Interviewer: The target is an ABM domain-containing protein, possibly a single domain of it.

Target sequence: MNRKAIEMYVVRRWYKTKPGEARRVATLVHRQAQAYHEAGQRGEFRVSYNSYTLPGDQDVVCLEWTDKTLETPTREGHTLPSEALKLGGEVRKLIESQRIEFLELLTIEKFQE

Starting minibinder: GLLAKLSAFLGNIKNDKEDLKRMLELLKELVEQAKKFKLSHLKIIFAYLAEFFWEDAQDFKDDPEVKEMKKELKEVAKEFEEYLKEQQ

Backbone model:
Amino acid sequence: MNRKAIEMYVVRRWYKTKPGEARRVATLVHRQAQAYHEAGQRGEFRVSYNSYTLPGDQDVVCLEWTDKTLETPTREGHTLPSEALKLGGEVRKLIESQRIEFLELLTIEKFQE
Amino acid sequence: GLLAKLSAFLGNIKNDKEDLKRMLELLKELVEQAKKFKLSHLKIIFAYLAEFFWEDAQDFKDDPEVKEMKKELKEVAKEFEEYLKEQQ
């Protein structure tokens, strides 16, 4: 990556929910992501889920956001929105596990011809 | 390598105390590697993994071992912050 290039990343969190809880978890995850977004700590996001209505993994929630290079990359607990911390606790009660993925956003200067 | 360790951990997070310990170990290794090999782009991973640690640590707020891990995280985060300022 060029030293002067704007870094754009996609962060994707997958939640494996307890049976039947996907929509409730998706709702809590959305509210948590909104709290982070309103605090200026995360970019635009979307939340999706599958609860026995589509092919694929069931009882799953996907949270995805895109972010630029952070000015101050470190986070301390007292700087996180209290509402986001509270909602995170509720999510953890309703899930079995998570996974997290990091991807680079393909921007025009990164095209490989 | 570090990327393989991170991928394995991030692929199946159970949100228990052992995961907090593993997160802290990985964050320390991340800073060490980022400084040695000038991998400033790893700051995005550090930021969100540290955020995840702070979120999950709420479930263990009264645990003395977790309190110590929070102290260690603050120290390694300060170290990384100082390094990143040098790179600007």

Designer: All structures and effects here come from computation, with nothing measured experimentally.

Interviewer: The first variant carries Ala50Arg and Glu55Leu. Binder Ala50 grazes target Arg75, while Glu55 forms salt bridges with target Arg13 and Arg42 and hydrogen bonds with Gln32 and Tyr36. What happens?

Designer: Predicted binding is greatly reduced. Arg50 hydrogen-bonds to the target backbone at Pro73 and Arg75, and Leu55 lies against target Leu80 and Leu85. Losing the glutamate's polar network probably outweighs these gains.

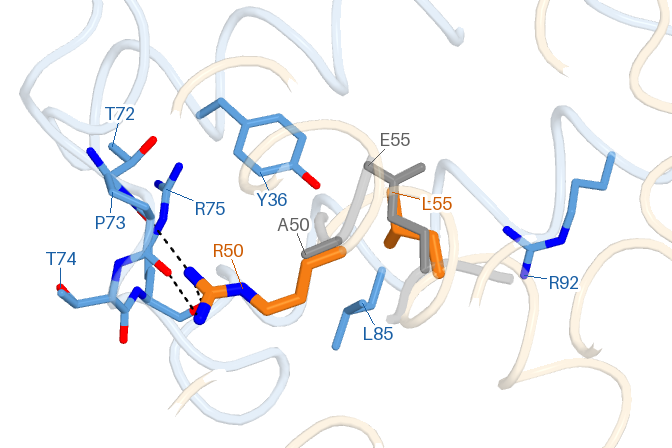
Glu55Leu and Ala50Arg near target Tyr36, Arg75 and Leu85, with old side chains gray, new ones orange and target residues blue. Here and below, any dashes link polar atoms that lie close in one sampled model; only those that persist from model to model count as bonds in the text.

Interviewer: What about Asn12Asp with Trp54His? Binder Asn12 skims target Ser97 to Arg99. Trp54 hydrogen-bonds to target Arg75's backbone and covers Glu76, Gly77 and Leu80.

Designer: Predicted binding is unchanged. Asp12 stays peripheral, and His54 only brushes target Leu80 and Leu85, so the large ring seems dispensable.

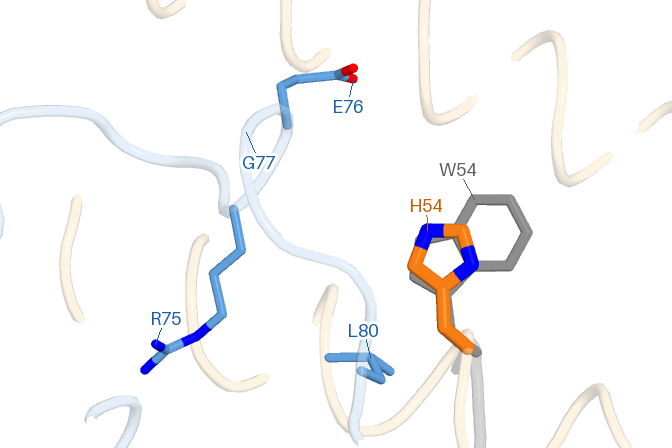
Trp54His beside target Arg75, Glu76, Gly77 and Leu80.

Interviewer: Take Ile13Gly and Phe52Asp. Both original residues touch target Gln98 and Ile100. Ile13 also pairs backbones with Gln98, and Phe52 meets target Arg13.

Designer: Predicted affinity falls sharply. Asp52 gains a salt bridge with target Arg13, but Gly13 loses the pairing, as does binder Leu10 with target Ile100. Removing both hydrophobic side chains and loosening the loop likely undoes the grip on this strand.

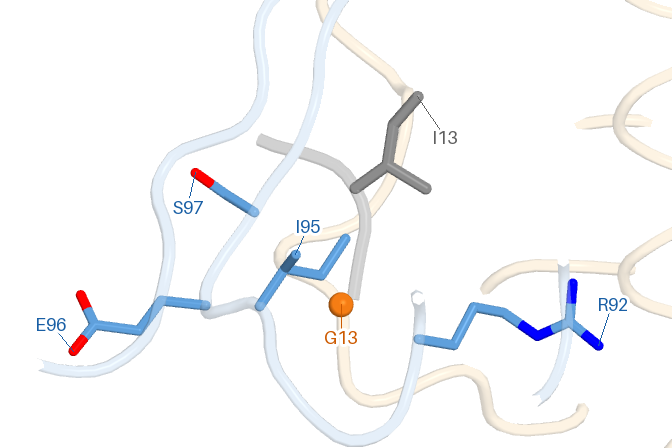
Ile13Gly near target Ile95, Glu96 and Ser97, with the old binder overlaid on the new pose.

Interviewer: And Ala47Val with Glu51Lys? Binder Ala47 rests on target Pro73. Glu51 bridges to target Arg42 and Arg75 and touches Tyr36 and Leu80.

Designer: The prediction hardly moves. Val47 skims the target's Pro73 loop, while Lys51 keeps Leu80 and finds target Glu71. That new salt bridge may offset the charge reversal.

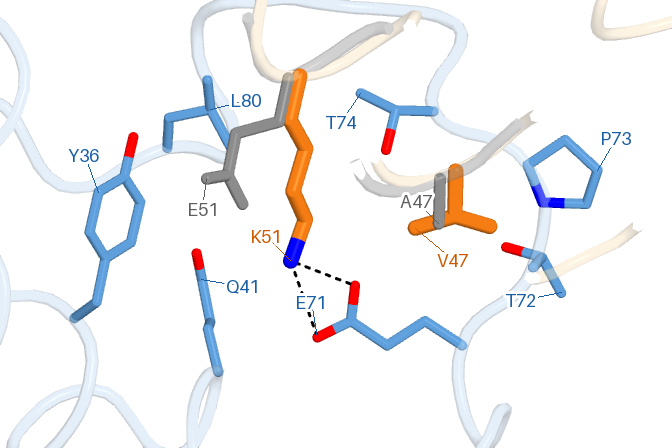
Glu51Lys and Ala47Val near target Tyr36, Glu71, Pro73 and Leu80.

Interviewer: Lys43Asp and Phe46Leu alter binder residues that lie against target Pro73 and Thr74, respectively. Does that matter?

Designer: Predicted binding stays level. Both replacements make only faint contact, while binder His41 picks up target Glu7 and Tyr9. The original contacts may be minor, or compensated.

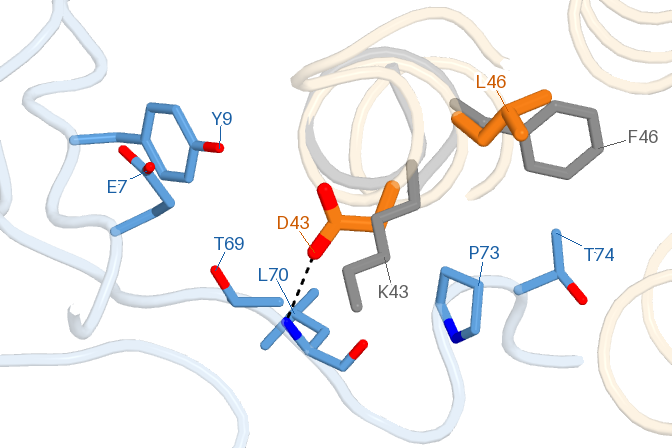
Lys43Asp and Phe46Leu near target Tyr9, Leu70, Pro73 and Thr74.

Interviewer: Consider His41Lys and Tyr48Asn. Binder His41 grazes target Tyr9. Tyr48 sits against target Val11, Trp65 and Phe102, hydrogen-bonding to Trp65 and Asp67.

Designer: Predicted binding is improved, and this becomes the working design. Lys41 lies along target Tyr9 and forms a salt bridge with Glu104, while Asn48 retains only Phe102. Binder Ser40 gains hydrogen bonds to target Glu7 and Tyr9. The smaller residue may let the helix settle differently, though neither mutation can be credited alone.

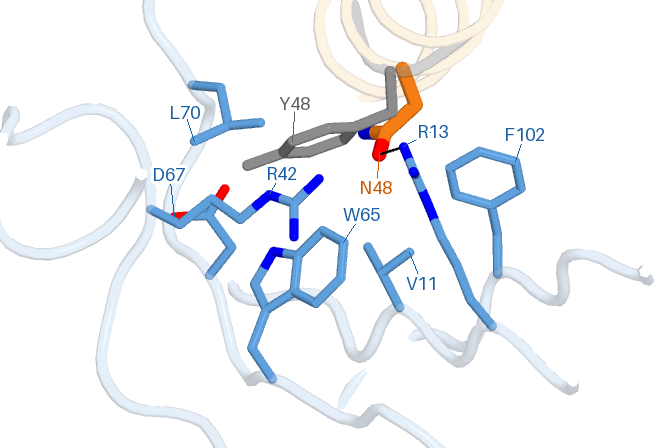
Tyr48Asn among target Val11, Trp65, Asp67 and Phe102.

Interviewer: How do Ser40His and Ala47Trp fare? Besides those hydrogen bonds, Ser40 touches target Thr69, and Ala47 still meets target Pro73.

Designer: The predicted effect is negative. His40 keeps target Glu7 but loses Tyr9, Trp47 makes only glancing contact, and binder Ile44 leaves target Val11 and Phe102. The added bulk may displace the helix.

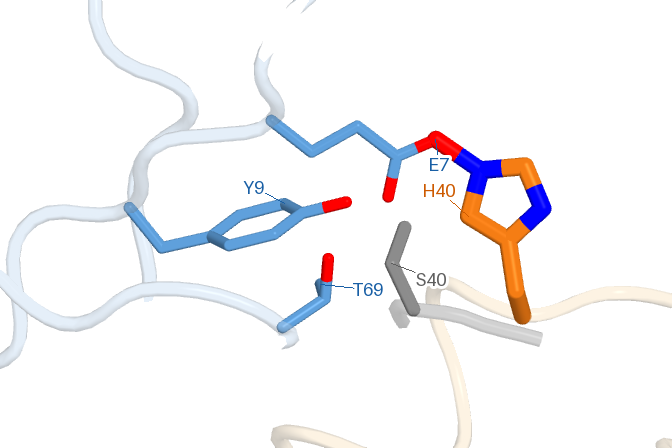
Ser40His beside target Glu7, Tyr9 and Thr69.

Interviewer: Next come Asp56Pro and Ala77Ser. Binder Asp56 forms a salt bridge with target Arg92, and Ala77 touches target Arg75.

Designer: Predicted affinity holds steady. Pro56 rests against Arg92, and Ser77 shifts to target Thr74. Proline usually strains a helix, and the contacts don't explain why it is tolerated here.

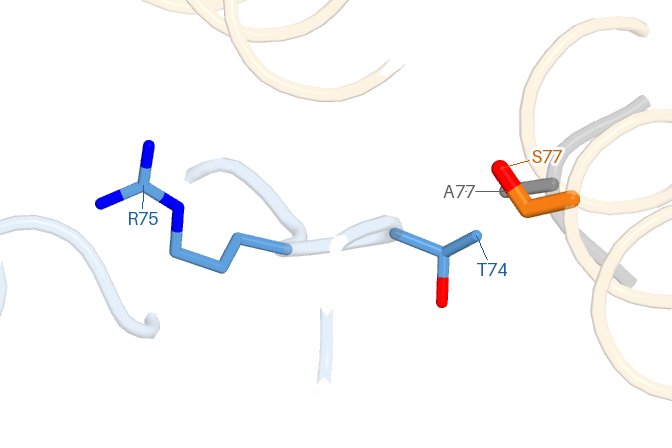
Ala77Ser near target Thr74 and Arg75.

Interviewer: What of Asn15Phe with Asp56Asn? Binder Asn15 touches target Arg92 and hydrogen-bonds to Gln98, and Asp56 has its bridge to Arg92.

Designer: They are predicted to diminish binding. Phe15 touches Gln98 without the hydrogen bond, and Asn56 hydrogen-bonds to Arg92. Binder Ile13 loses side-chain contact with Gln98, and Ser40 its bond to target Tyr9. Since the proline variant tolerates losing the charge at 56, the bulky phenylalanine is the likelier cause.

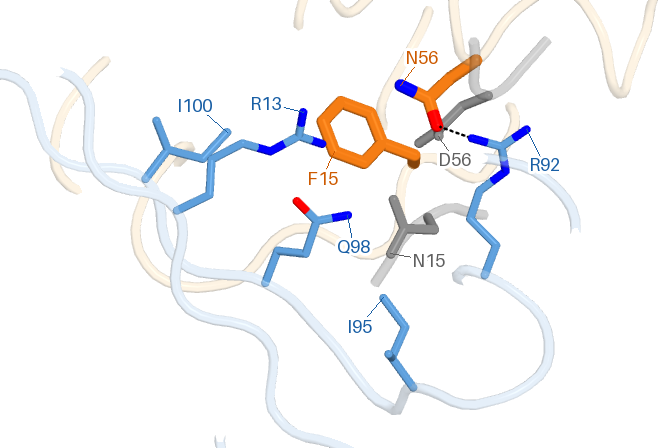
Asn15Phe and Asp56Asn near target Arg92, Gln98 and Ile100.

Interviewer: Then Trp54Ile and Lys78Leu? Binder Trp54 now covers target Arg75 to Gly77, and Lys78 brushes Arg75.

Designer: There is no appreciable change in predicted binding. Ile54 meets target Leu80, and Leu78 has no consistent partner. Again, tryptophan appears optional.

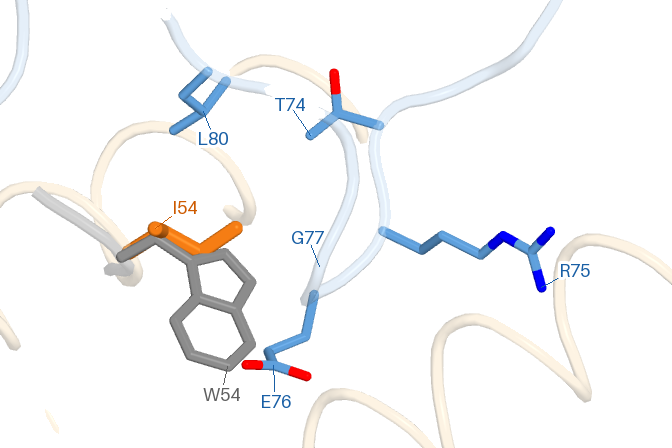
Trp54Ile near target Arg75, Glu76, Gly77 and Leu80.

Interviewer: Another variant combines Phe52Tyr and Leu84His. Binder Phe52 lies against target Gln98 and Ile100, while Leu84 now makes no lasting contact.

Designer: Predicted affinity falls. Tyr52 keeps both neighbors and adds a hydrogen bond to Gln98, and His84 stays off the target. The contacts offer no explanation, though burying a hydroxyl or weakening the binder's own helix could be costly.

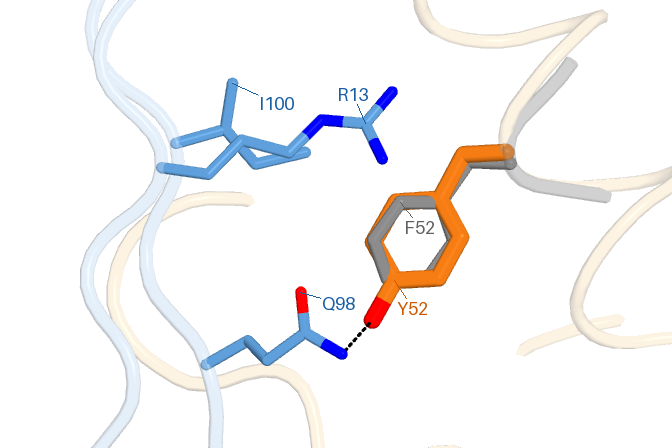
Phe52Tyr beside target Arg13, Gln98 and Ile100.

Interviewer: And Glu51Trp with Asp59Tyr? Binder Glu51 now bridges to target Arg13 and Arg42, and Asp59 to target Arg92.

Designer: Predicted binding is reduced. Trp51 spreads across target Tyr36, Pro73 and Leu80, among others, and Tyr59 hydrogen-bonds to the target backbone at Leu85 and Gly89. The extra surface apparently cannot replace both acids at this arginine-rich face.

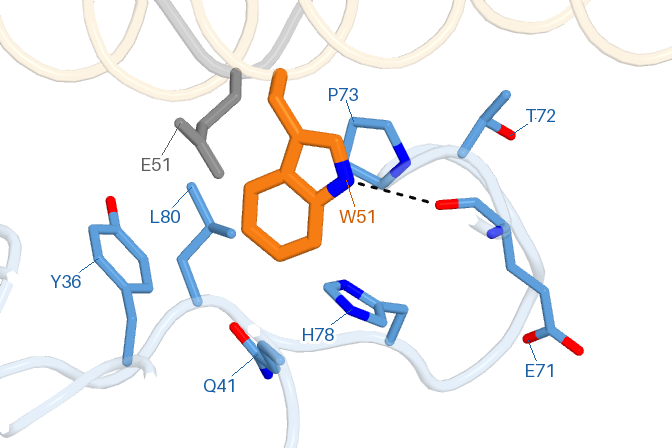
Glu51Trp among target Tyr36, Glu71, Pro73 and Leu80.

Interviewer: What follows from Ile45Glu and Ala77Ser? Binder Ile45 grazes target Phe102, and Ala77 touches target Arg75.

Designer: The predicted effect is strongly negative. Glu45 presses against Phe102, Ser77 skims target Thr74, and binder Ser40 loses target Glu7 and Tyr9. Ala77Ser was tolerated earlier, so suspicion falls on placing a charge against an aromatic, nonpolar surface.

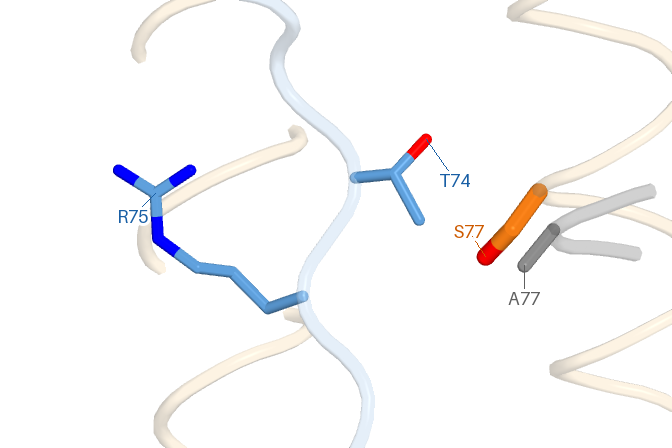
Ala77Ser beside target Thr74 and Arg75.

Interviewer: Consider Leu10Met and Lys43Ser. Binder Leu10 pairs backbones with target Ile100 and touches its side chain and Phe102. Lys43 now meets target Thr69.

Designer: This pair is predicted to diminish binding. Met10 preserves leucine's contacts, Ser43 only brushes target Leu70, and binder Ser40 loses its bonds to target Glu7 and Tyr9. That loss may contribute, but either mutation could be responsible.

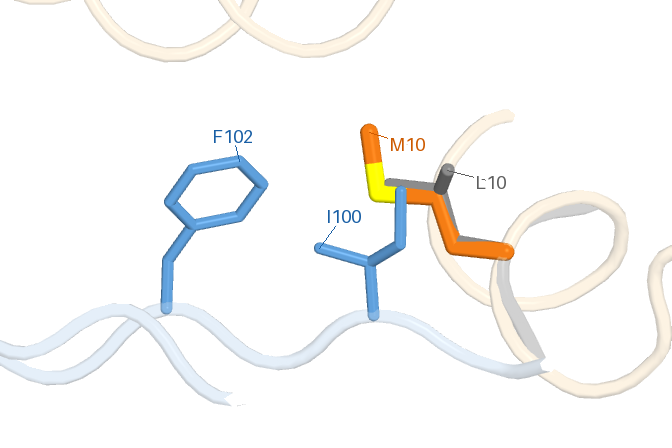
Leu10Met against target Ile100 and Phe102.

Interviewer: How about Phe52Leu and Leu84Val? Binder Phe52 rests on target Gln98 and Ile100, and Leu84 has no regular partner.

Designer: Predicted affinity rises, making this the working design. Leu52 lightly touches target Arg13, Gln98 and Ile100, and Val84 grazes target Pro73. The contacts don't account for the gain. A smaller nonpolar residue at 52 may fit more easily, but the valine could matter too.

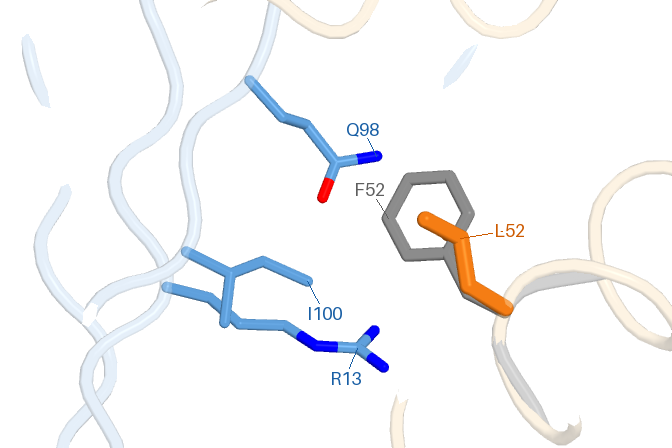
Phe52Leu near target Arg13, Gln98 and Ile100.

Interviewer: Take Gln58Phe with Glu81Asp. Binder Gln58 touches target Leu85, while Glu81 hydrogen-bonds to target Thr72 and meets Pro73.

Designer: Predicted binding is unchanged. Phe58 keeps Leu85, and Asp81 bonds to target Thr74 instead, probably an even trade.

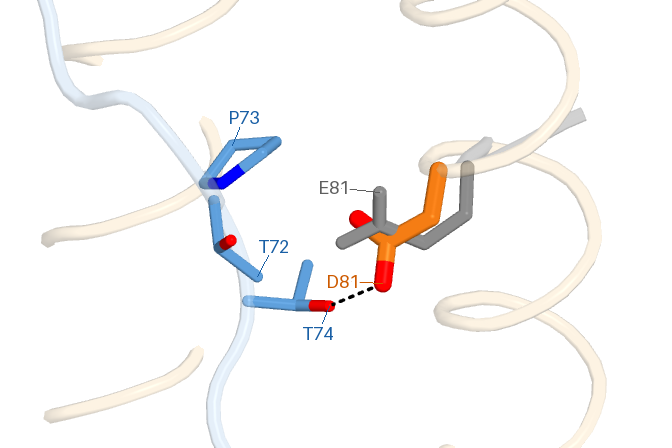
Glu81Asp beside target Thr72, Pro73 and Thr74.

Interviewer: And Leu10Met with Ile13Thr? Binder Leu10 and Ile13 pair backbones with target Ile100 and Gln98, and their side chains cover those residues and Phe102.

Designer: Predicted affinity drops. Both backbone pairings survive, and Met10 keeps leucine's contacts. Thr13 adds a hydrogen bond to Gln98's backbone but gives up the nonpolar contacts, which plausibly matters. Still, both Leu10Met variants fare worse, so methionine may share the blame.

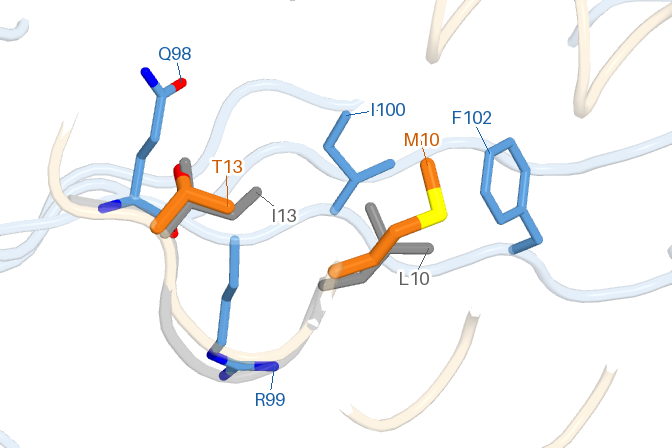
Leu10Met and Ile13Thr along target Gln98, Arg99, Ile100 and Phe102.

Interviewer: What about Glu51Leu and Asp56Tyr? Binder Glu51 bridges to target Arg13 and Arg42 and touches Tyr36 and Leu80. Asp56 bridges to target Arg92.

Designer: The predicted effect is neutral. Leu51 keeps Tyr36 and Leu80, while Tyr56 leans on Arg92 and hydrogen-bonds to target Gln98, which binder Asn15 releases. Binder Glu55 and Asp59 remain, and may supply enough negative charge.

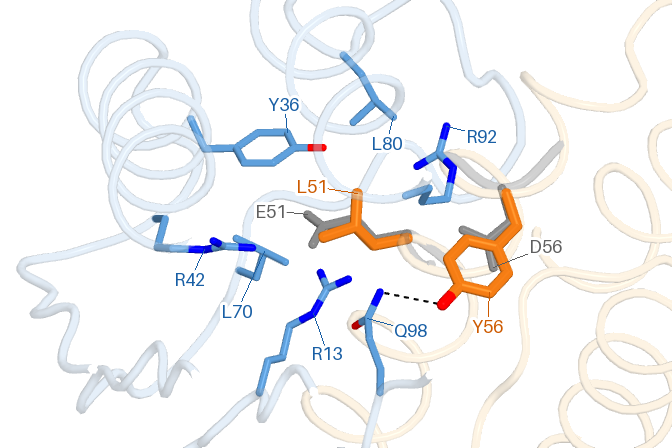
Glu51Leu and Asp56Tyr near target Tyr36, Leu80, Arg92 and Gln98.

Interviewer: Which design comes out best overall?

Designer: The one carrying His41Lys, Tyr48Asn, Phe52Leu and Leu84Val. Its predicted binding is greatly improved over the start, and its modelled interface is confident.

Final sequence: GLLAKLSAFLGNIKNDKEDLKRMLELLKELVEQAKKFKLSKLKIIFANLAELFWEDAQDFKDDPEVKEMKKELKEVAKEFEEYVKEQQ

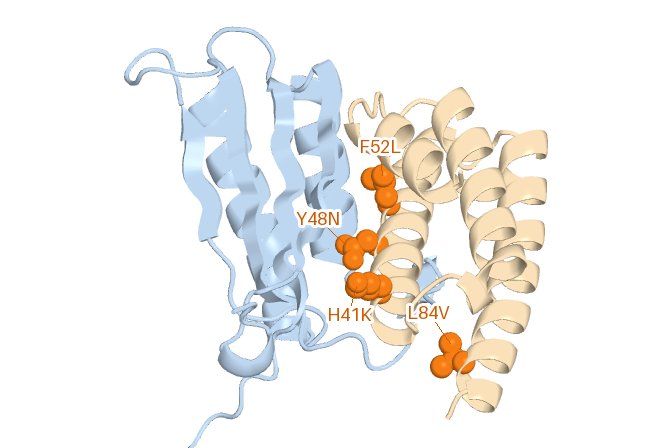
The whole final complex, with the target pale blue, the binder pale orange and side chains that differ from the start as orange spheres.

Interviewer: So what does this target want from a binder?

Designer: The mutations all come in pairs, so each preference is an inference. The predictions favor hydrophobic Leu10 and Ile13 on the binder, pairing backbones with the target strand at Ile100 and Gln98, with polar Asn15 alongside. They favor a small hydrogen-bonding Ser40 at target Tyr9, positive Lys41 near target Glu104, and nonpolar Ile44 and Ile45 toward target Phe102. The best design also has the more compact Asn48 and Leu52 in place of aromatic rings.

Facing the target's arginines, the predictions favor acidic Glu55 at Arg13 and Arg42, and perhaps Asp59 at Arg92. Binder positions 51, 54, 56 and 58 accept varied side chains.

They disfavor charge at binder position 45, glycine or threonine at 13, methionine at 10, and aspartate or tyrosine at 52. Bulky rings at 15, 40 and 47, or at 51 and 59 together, also accompany reduced predicted binding, even where they add contacts.